# An antibody Fv against a DUF402 domain-containing protein

The starting design is an antibody Fv that sits across strands and loops of its target, a DUF402 domain-containing protein from Streptomycetaceae. All structures and binding outcomes here come from computation, not measurement.

Target sequence: MPSSDAPRWLRPLGPGVRTLPAGEWWDAVRVPLATGLSILEHLGPRTGAVIEDGYGGSGILYWLVPPGEAVDWHLPPAQILGPGSHVAIPPRHRTYAPGLHWRVPPTRTRHWTDPAGLHAALRATLS

Starting design: VH: QVQLVQSGAEVKKPGASVKVSCKASGYTFTDYLINWVRQAPRQGLEWMGMINPEIGYTRYAQKFKDRVTMTRDTSTSTVYMELSSLRSEDTAVYYCARIAYEDGGIPVIAYWGQGTLVTVSS VL: DIVMTQTPLSLSVTPGQPASISCRSSESLVDNFGLNFLYWYLHKPGQPPQLLIYLASDRGSGVPDRFSGSGSGTDFTLKISRVEAEDVGVYYCMQSLSASYTFGGGTKVEIK

Backbone model:
Amino acid sequence: MPSSDAPRWLRPLGPGVRTLPAGEWWDAVRVPLATGLSILEHLGPRTGAVIEDGYGGSGILYWLVPPGEAVDWHLPPAQILGPGSHVAIPPRHRTYAPGLHWRVPPTRTRHWTDPAGLHAALRATLS
Amino acid sequence: QVQLVQSGAEVKKPGASVKVSCKASGYTFTDYLINWVRQAPRQGLEWMGMINPEIGYTRYAQKFKDRVTMTRDTSTSTVYMELSSLRSEDTAVYYCARIAYEDGGIPVIAYWGQGTLVTVSS
Amino acid sequence: DIVMTQTPLSLSVTPGQPASISCRSSESLVDNFGLNFLYWYLHKPGQPPQLLIYLASDRGSGVPDRFSGSGSGTDFTLKISRVEAEDVGVYYCMQSLSASYTFGGGTKVEIK
Repeated sequence: MPSSDAPRWLRPLGPGVRTLPAGEWWDAVRVPLATGLSILEHLGPRTGAVIEDGYGGSGILYWLVPPGEAVDWHLPPAQILGPGSHVAIPPRHRTYAPGLHWRVPPTRTRHWTDPAGLHAALRATLS
Repeated sequence: QVQLVQSGAEVKKPGASVKVSCKASGYTFTDYLINWVRQAPRQGLEWMGMINPEIGYTRYAQKFKDRVTMTRDTSTSTVYMELSSLRSEDTAVYYCARIAYEDGGIPVIAYWGQGTLVTVSS
Repeated sequence: DIVMTQTPLSLSVTPGQPASISCRSSESLVDNFGLNFLYWYLHKPGQPPQLLIYLASDRGSGVPDRFSGSGSGTDFTLKISRVEAEDVGVYYCMQSLSASYTFGGGTKVEIK
């Protein structure tokens, strides 16, 4: 299917989940599921790729942003994952529950979420 | 036939700057990260930093953070490492090296350039 | 920065005999998923460094099976089951868990 449509850093991965370092091709913003669902609603079609982890009582959403763009954010309960952090990345075809999957799948041109937009959505949701 | 060819040896005085080039060929330049590693005489290897050549994002080792700048020119498939305020301790062979992917997509530092000797002496 | 300490500083080995190199890190190199971000490199005179082991125990492509890595957390070992003349050089451990990668001080291996 669209291997040429996947981000470069995703194409070397095999069929399983792999841990990749933040601070190379992306940084990640980690939020509790309830907060994340509100962010998704606020962003609507403007969102980039979103990873969902641990479906059940304590799900987590991860947004990918350009590396270095969220380093100064202080918006608990959101956690900024930059250099020194590692994130579990689902295979590009894993787009369904249960388990770790792409809630919003990435493409080559749409894998990051605009940092300003995500920051605003976080502020709106947490206020 | 991935190849990284570095610029030639340089002799510098303390306080000067040096800019080492690393020209890539045999692959799509913007698809792989480039790292810089150095080795002083009779000393070990030392990671200096990395550059994402697609977007120009860089990350530097804390020791070099205030003195190193890494850039790239996508039109010539070349990365540059510039080290300023040189000291005698900066005498070393400087290597550029591309990331390669092992089984399971694990990134490793591989495909090293030939090295560039920079000598800092008064 | 994570400090990487190698022992011994040098080894003199009779050809065909085993060698063992230790690497200790100042912090655990295990991530939340159980992977050890520890690597071994060999730097031969006049050549660029070459990868031997990644993720503590996995051999790099083309690396002879006489090289093996083991360990977890803060204590790691590289073993060469039968040292050959071509194995002469300086061996380094390296960590990539943190944002700033660091190498050990190196272990020089020579043939007696």

Binder residues carry H: for the heavy chain or L: for the light chain, and target residues have no prefix. Numbering is sequential along each chain and follows no antibody scheme.

CDR-H2 lies against the target loop from Gly23 to Trp25 and reaches Pro67, Pro83 and Trp112. H:Asp31 forms a salt bridge with Arg8, while CDR-H3 meets Pro12 and Arg18. The light chain rests on Thr19, Pro83, His86 and Ala88 and hydrogen-bonds to Glu24. Each variant is built on, and ranked against, the best design so far, called the baseline.

## CDR-H2 and the light-chain loops

H:Asn52→Tyr replaces a residue that hydrogen-bonds to the Glu24 backbone and lies against Trp25. In the prediction, this seems to hurt binding badly. The variant has no reliable placement on the target. A bulky ring probably cannot reproduce the short amide's backbone bond in the space available.

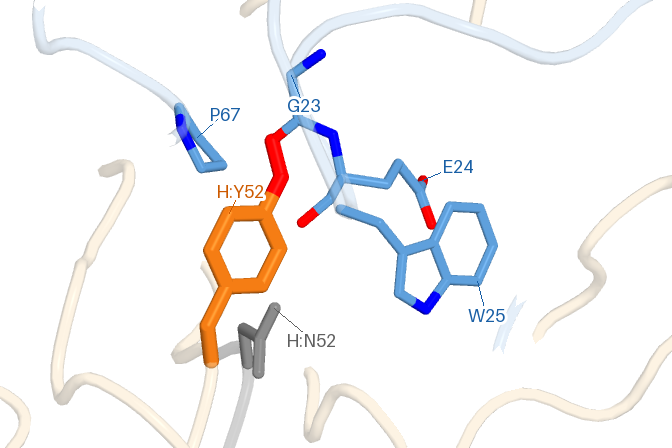
H:Asn52→Tyr is shown with the old side chain gray, the new one orange, and target residues Gly23, Glu24, Trp25 and Pro67 blue. Each close-up shows one of several predicted models, with close polar atoms joined by dashes; only those that persist from model to model count as bonds in the text.

L:Phe33→Val and L:Ser98→Thr alter a ring resting on Thr19 and Ala88 and a serine grazing Gly84. Predicted binding deteriorates sharply, and the new contacts cannot be read with confidence. Valine may cover too little of the target strands, or threonine may crowd Gly84; the pair does not distinguish these explanations.

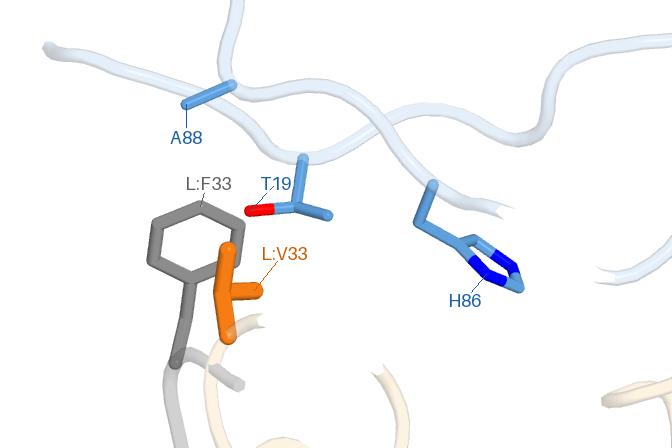
L:Phe33→Val is shown with Thr19, His86 and Ala88.

H:Tyr57→Met removes a ring lying on Gly23 and Pro67, while L:Ala99→Val enlarges a side chain touching Pro83. What this variant does to modelled binding is reduce it greatly. No dependable pose emerges, and either the lost flat surface or crowding at Pro83 could be responsible.

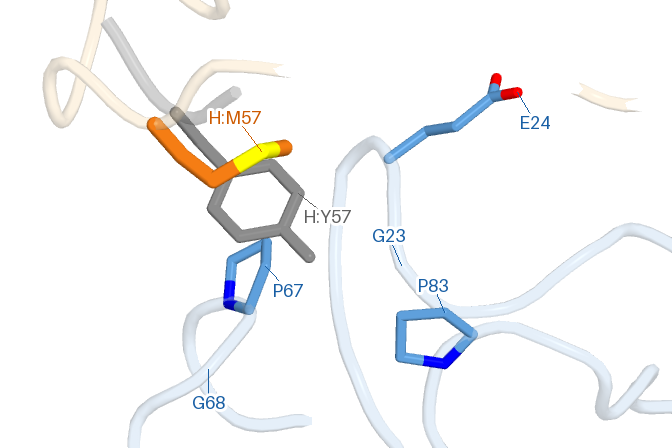
H:Tyr57→Met is shown with Gly23, Glu24, Pro67, Gly68 and Pro83.

L:Ser98→Arg changes only the serine that brushes Gly84. The expected effect on affinity is strongly detrimental. The complex becomes too uncertain to interpret, but a plausible reading is that this spot has little room for a long, charged side chain.

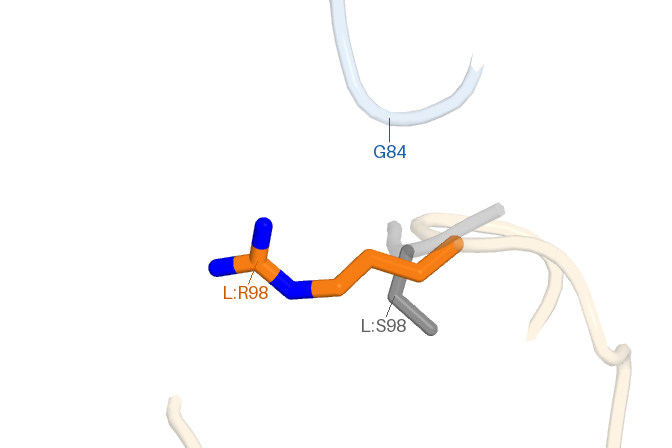
L:Ser98→Arg is shown beside Gly84.

## CDR-H3 and the contacts at Pro67 and Pro83

H:Gly104→Arg adds a side chain where the binder's backbone hydrogen-bonds to Arg18. Against the baseline, it is predicted to leave binding about unchanged, and it is not kept. The arginine only skims Arg18 and Thr19, without the hydrogen bond, which suggests that this bond is dispensable and the side chain adds little.

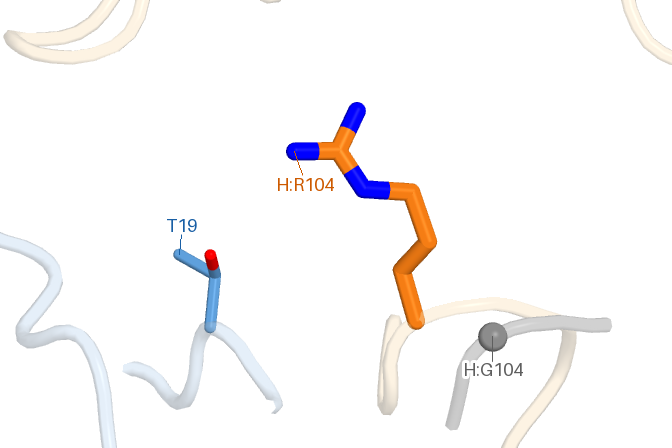
H:Gly104→Arg is shown near Thr19, with the old binder laid onto the new pose.

H:Ile55→Met changes a residue set against Pro67 and Trp112, and L:Ala99→Tyr changes the alanine on Pro83. Introduced into the baseline, they produce a large computed loss in binding, with no trustworthy pose. Tyrosine may be too big for the alanine's place, though flexible methionine could also fit less well than branched isoleucine.

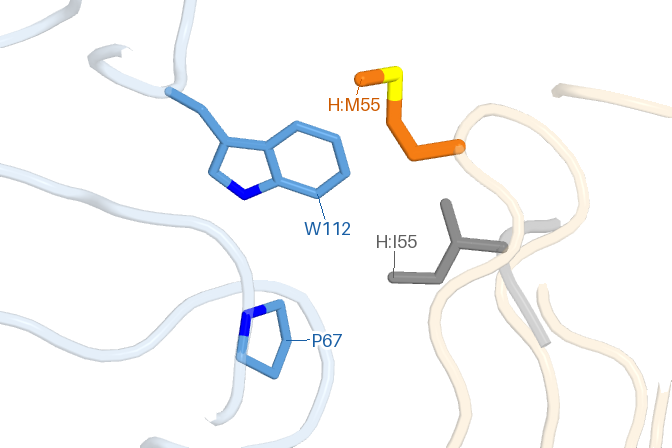
H:Ile55→Met is shown with Pro67 and Trp112.

H:Gly104→Arg with H:Gly105→Lys replaces both the glycine bonded to Arg18 and its neighbor, which lightly meets Pro12, Leu13 and Leu20. This pair seems to hurt predicted binding severely and leaves the binder's position unresolved. Since the arginine alone is tolerated, suspicion falls on the lysine or the combination. The loop may lose needed flexibility or bring too much positive charge near Arg18.

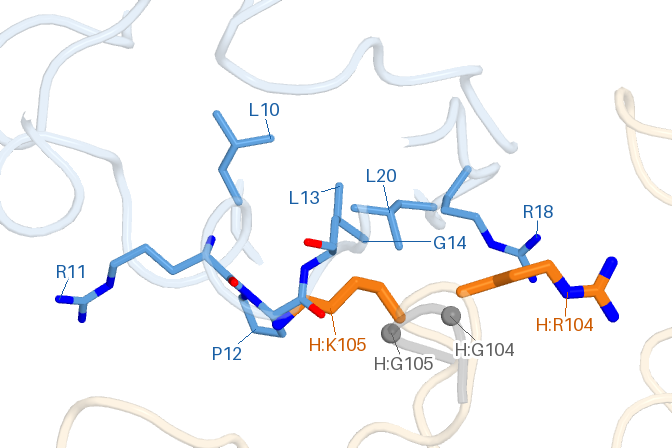
H:Gly104→Arg and H:Gly105→Lys are laid onto the earlier design's pose, with Leu10 through Gly14, Arg18 and Leu20.

H:Pro107→Ser alters a CDR-H3 residue with no consistent target contact. Predicted binding improves, and this variant becomes the baseline. The serine makes no steady contact in this model either, but H:Gly105 gains a backbone-to-backbone hydrogen bond with Pro12, and L:Asp31 and L:Leu97 settle against His86. Releasing proline's backbone constraint probably lets the loop and the adjacent light chain seat better.

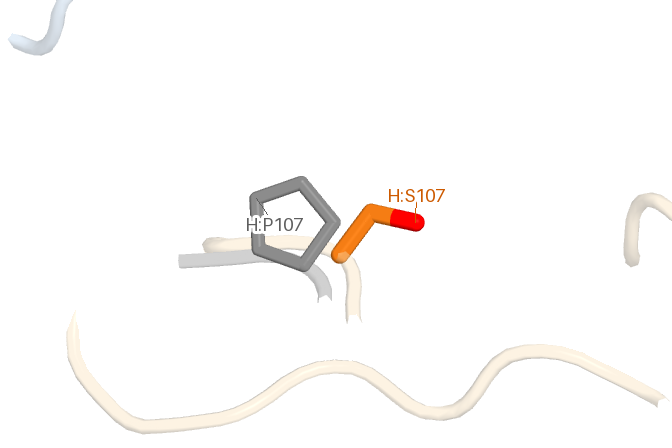
H:Pro107→Ser is shown with no target residue close enough to draw.

## Around His86, Arg8 and Gly23

L:Ser96→Thr and L:Leu97→Ser change a serine at the edge of His86 and a leucine packed against it. What the variant does to predicted binding is reduce it. L:Thr96 still grazes His86, while L:Ser97 only brushes Gly84. The H:Gly105 bond to Pro12 and the L:Asp31 contact with His86 also disappear. Looser packing around the histidine may explain the result, but neither mutation is isolated.

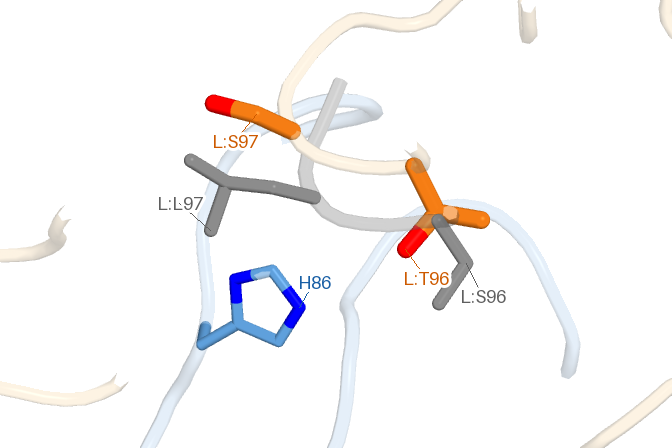
L:Ser96→Thr and L:Leu97→Ser are shown with His86.

H:Tyr32→Gln replaces a tyrosine that hydrogen-bonds to Arg8 in the baseline. The computed effect on affinity is highly detrimental. Glutamine loses that bond and makes only glancing contact with Trp25, while H:Gly105 loses its bond to Pro12 and L:Asp31 its packing on His86. The tyrosine may therefore both hold Arg8 and help position neighboring loops.

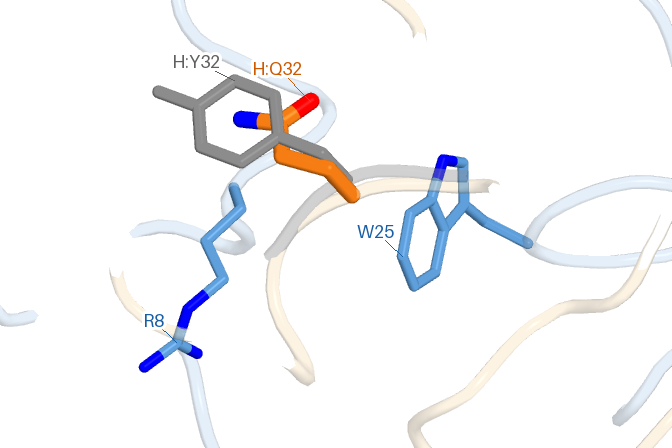
H:Tyr32→Gln is shown with Arg8 and Trp25.

H:Tyr57→Ala, made alone, removes the ring covering Gly23 and Pro67. Against the baseline, it is predicted to leave a far poorer binder, one that cannot be placed reliably. Aromatic rings pack well on proline and on glycine's exposed backbone, and a methyl group probably cannot supply that surface.

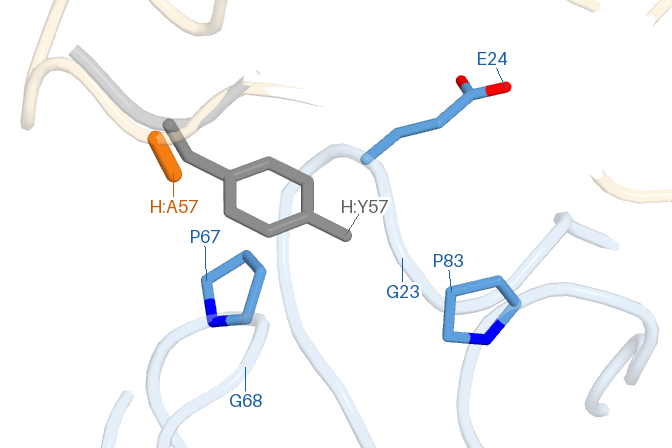
H:Tyr57→Ala is shown with Gly23, Glu24, Pro67, Gly68 and Pro83.

L:Asp31→Pro and L:Ser98→Ile replace the aspartate against His86 and the serine near Gly84. Introduced into the baseline, they produce a large loss in modelled binding. Proline has no lasting contact, and isoleucine still only skims Gly84. H:Tyr57 also comes off Gly23, and L:Ala99 off Pro83. Bulk at L:98 would fit the earlier results there, although proline may equally distort CDR-L1.

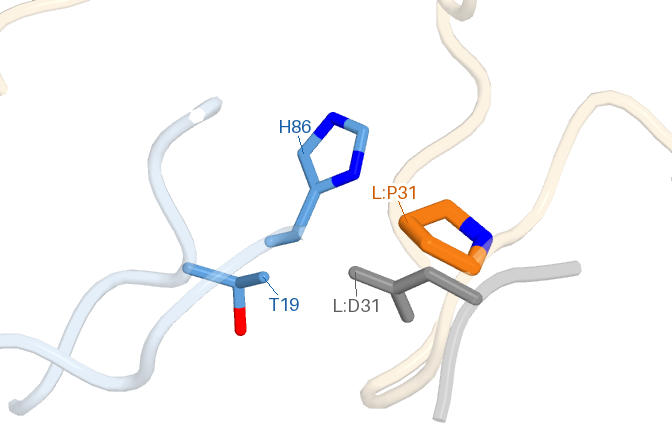
L:Asp31→Pro is shown with Thr19 and His86.

L:Phe37→Leu and L:Leu97→Ala shrink side chains that both rest on His86. In the prediction, the pair seems to help binding, and both mutations join the baseline. L:Leu37 lies against Gly84 as well as His86, while L:Ala97 lightly meets Pro83 and Gly84. H:Glu54 and H:Ile55 gain packing on Trp25, and H:Gly104 forms a backbone-to-backbone hydrogen bond with Thr19. In exchange, H:Tyr57 loses its packing on Gly23, and H:Tyr101 and H:Gly105 give up their interactions with Pro12.

The smaller side chains may let the whole Fv shift into a better fit, though neither can take the credit alone. Leucine at L:97 is evidently not essential, so the earlier loss with serine could reflect its polarity, the accompanying threonine or the retained L:Phe37.

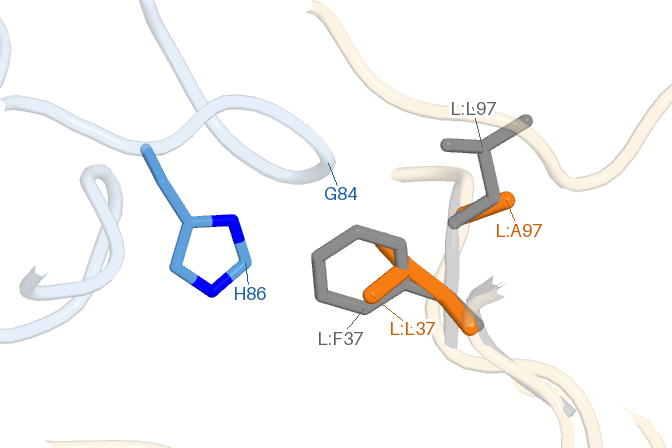
L:Phe37→Leu and L:Leu97→Ala are shown with Gly84 and His86, with the old binder laid onto the new pose.

## Where both chains meet Pro83

H:Arg59→Val replaces an arginine that hydrogen-bonds to the Gly23 backbone and leans on Pro83. Predicted binding deteriorates markedly, and no credible bound arrangement remains. Valine has neither the reach nor a side-chain hydrogen-bond donor, so it probably cannot fill either role.

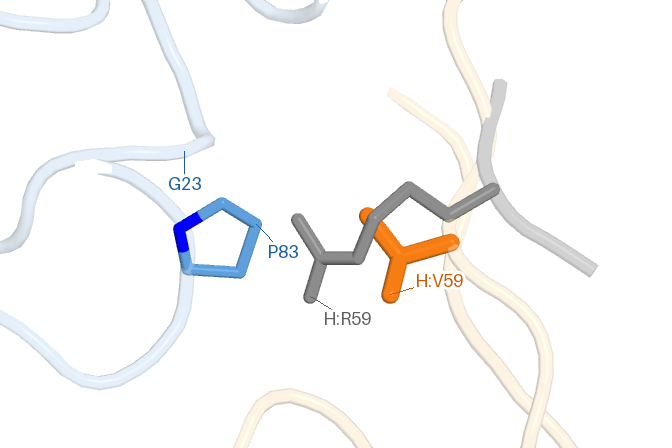
H:Arg59→Val is shown with Gly23 and Pro83.

L:Ala99→Ser adds a hydroxyl to the small residue against Pro83. What it does to expected binding is essentially nothing, and the baseline keeps alanine. Serine preserves the Pro83 contact. Size may matter more than polarity here, although the larger valine and tyrosine appear only alongside other mutations.

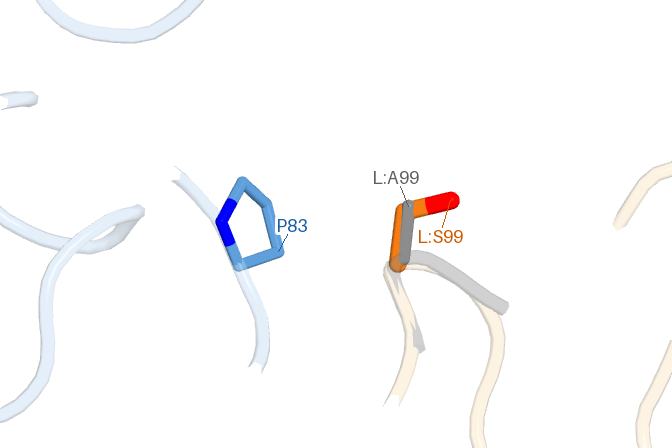
L:Ala99→Ser is shown beside Pro83.

## CDR-L1 with CDR-H3 and CDR-H1

H:Gly105→His changes a glycine that now skirts Arg18 through Pro21, and L:Asp31→Thr changes an aspartate that now hydrogen-bonds to His86. The predicted effect on affinity is detrimental. The new histidine rests on Arg18, and threonine touches His86 without the hydrogen bond. Also lost are the H:Glu54 salt bridge with Arg8, the H:Ile55 packing on Trp25 and the H:Gly104 bond to Thr19. Added bulk in CDR-H3 may displace the heavy chain, or the missing His86 bond may loosen the fit.

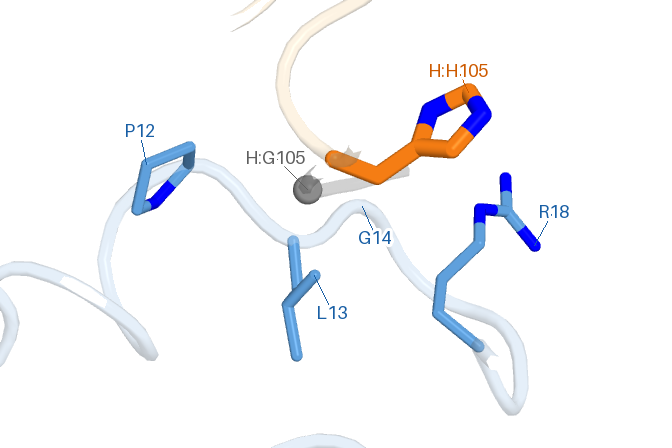
H:Gly105→His is shown with Pro12, Leu13, Gly14 and Arg18, with the old binder laid onto the new pose.

H:Thr28→Trp replaces a residue in faint contact with Arg8, while L:Asn32→Arg replaces one that lies on Ser85 and hydrogen-bonds to the His86 backbone. Against the baseline, the pair is predicted to leave a poorer binder. Tryptophan finds no stable contact, arginine bonds to Tyr62 instead, and H:Ile55 comes off Trp25. Trading a short backbone bond for a long, flexible link is a plausible cost, though the tryptophan may contribute.

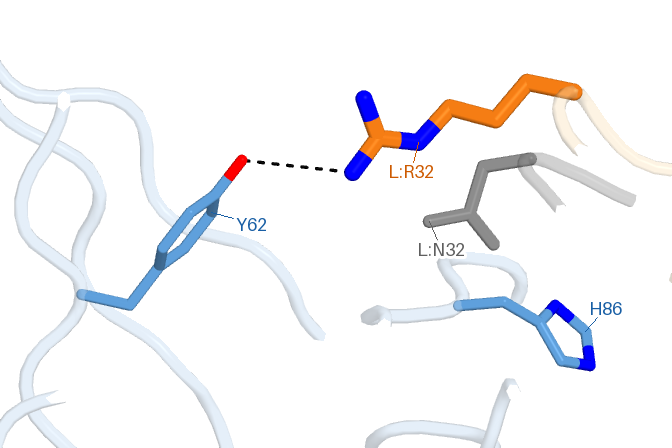
L:Asn32→Arg is shown with Tyr62 and His86, with the old binder laid onto the new pose.

## The whole interface

The highest-ranked design carries H:Pro107→Ser, L:Phe37→Leu and L:Leu97→Ala. It is predicted to bind far better than the start, and its interface is modelled with confidence. In this complex, H:Ser107 also hydrogen-bonds to Glu24.

Final design: VH: QVQLVQSGAEVKKPGASVKVSCKASGYTFTDYLINWVRQAPRQGLEWMGMINPEIGYTRYAQKFKDRVTMTRDTSTSTVYMELSSLRSEDTAVYYCARIAYEDGGISVIAYWGQGTLVTVSS VL: DIVMTQTPLSLSVTPGQPASISCRSSESLVDNFGLNLLYWYLHKPGQPPQLLIYLASDRGSGVPDRFSGSGSGTDFTLKISRVEAEDVGVYYCMQSASASYTFGGGTKVEIK

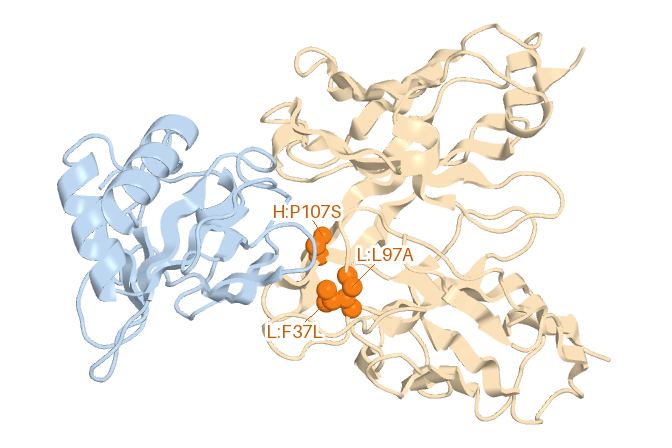
The whole final complex is shown with the target pale blue, the binder pale orange and the side chains that differ from the start as orange spheres.

On the heavy chain, the predictions favor polar side chains that reach the target's backbone: a short amide at H:52 for Glu24 and a long arginine at H:59 for Gly23. They also favor an aromatic ring at H:57 over Pro67 and tyrosine at H:32. A single mutation at each of these positions causes a large predicted loss. The best model adds acidic H:Asp31 and H:Glu54 beside Arg8 and hydrophobic H:Ile55 against Trp25, Pro67 and Trp112, although no variant isolates their contributions.

On the light chain, the predictions favor leucine at L:37 together with alanine at L:97, serine at L:98, and alanine or serine at L:99. Paired variants also support keeping the short hydrogen-bonding residues L:Asp31 and L:Asn32 at His86, and the ring of L:Phe33 over Thr19 and Ala88.

In CDR-H3, they favor serine over proline at H:107 and, less certainly, glycine at H:105, while H:104 tolerates arginine without benefit. They argue against adding bulk beside Pro83 and Gly84, placing adjacent positive charges near Arg18, or giving up the side chains that hydrogen-bond to the target's backbone.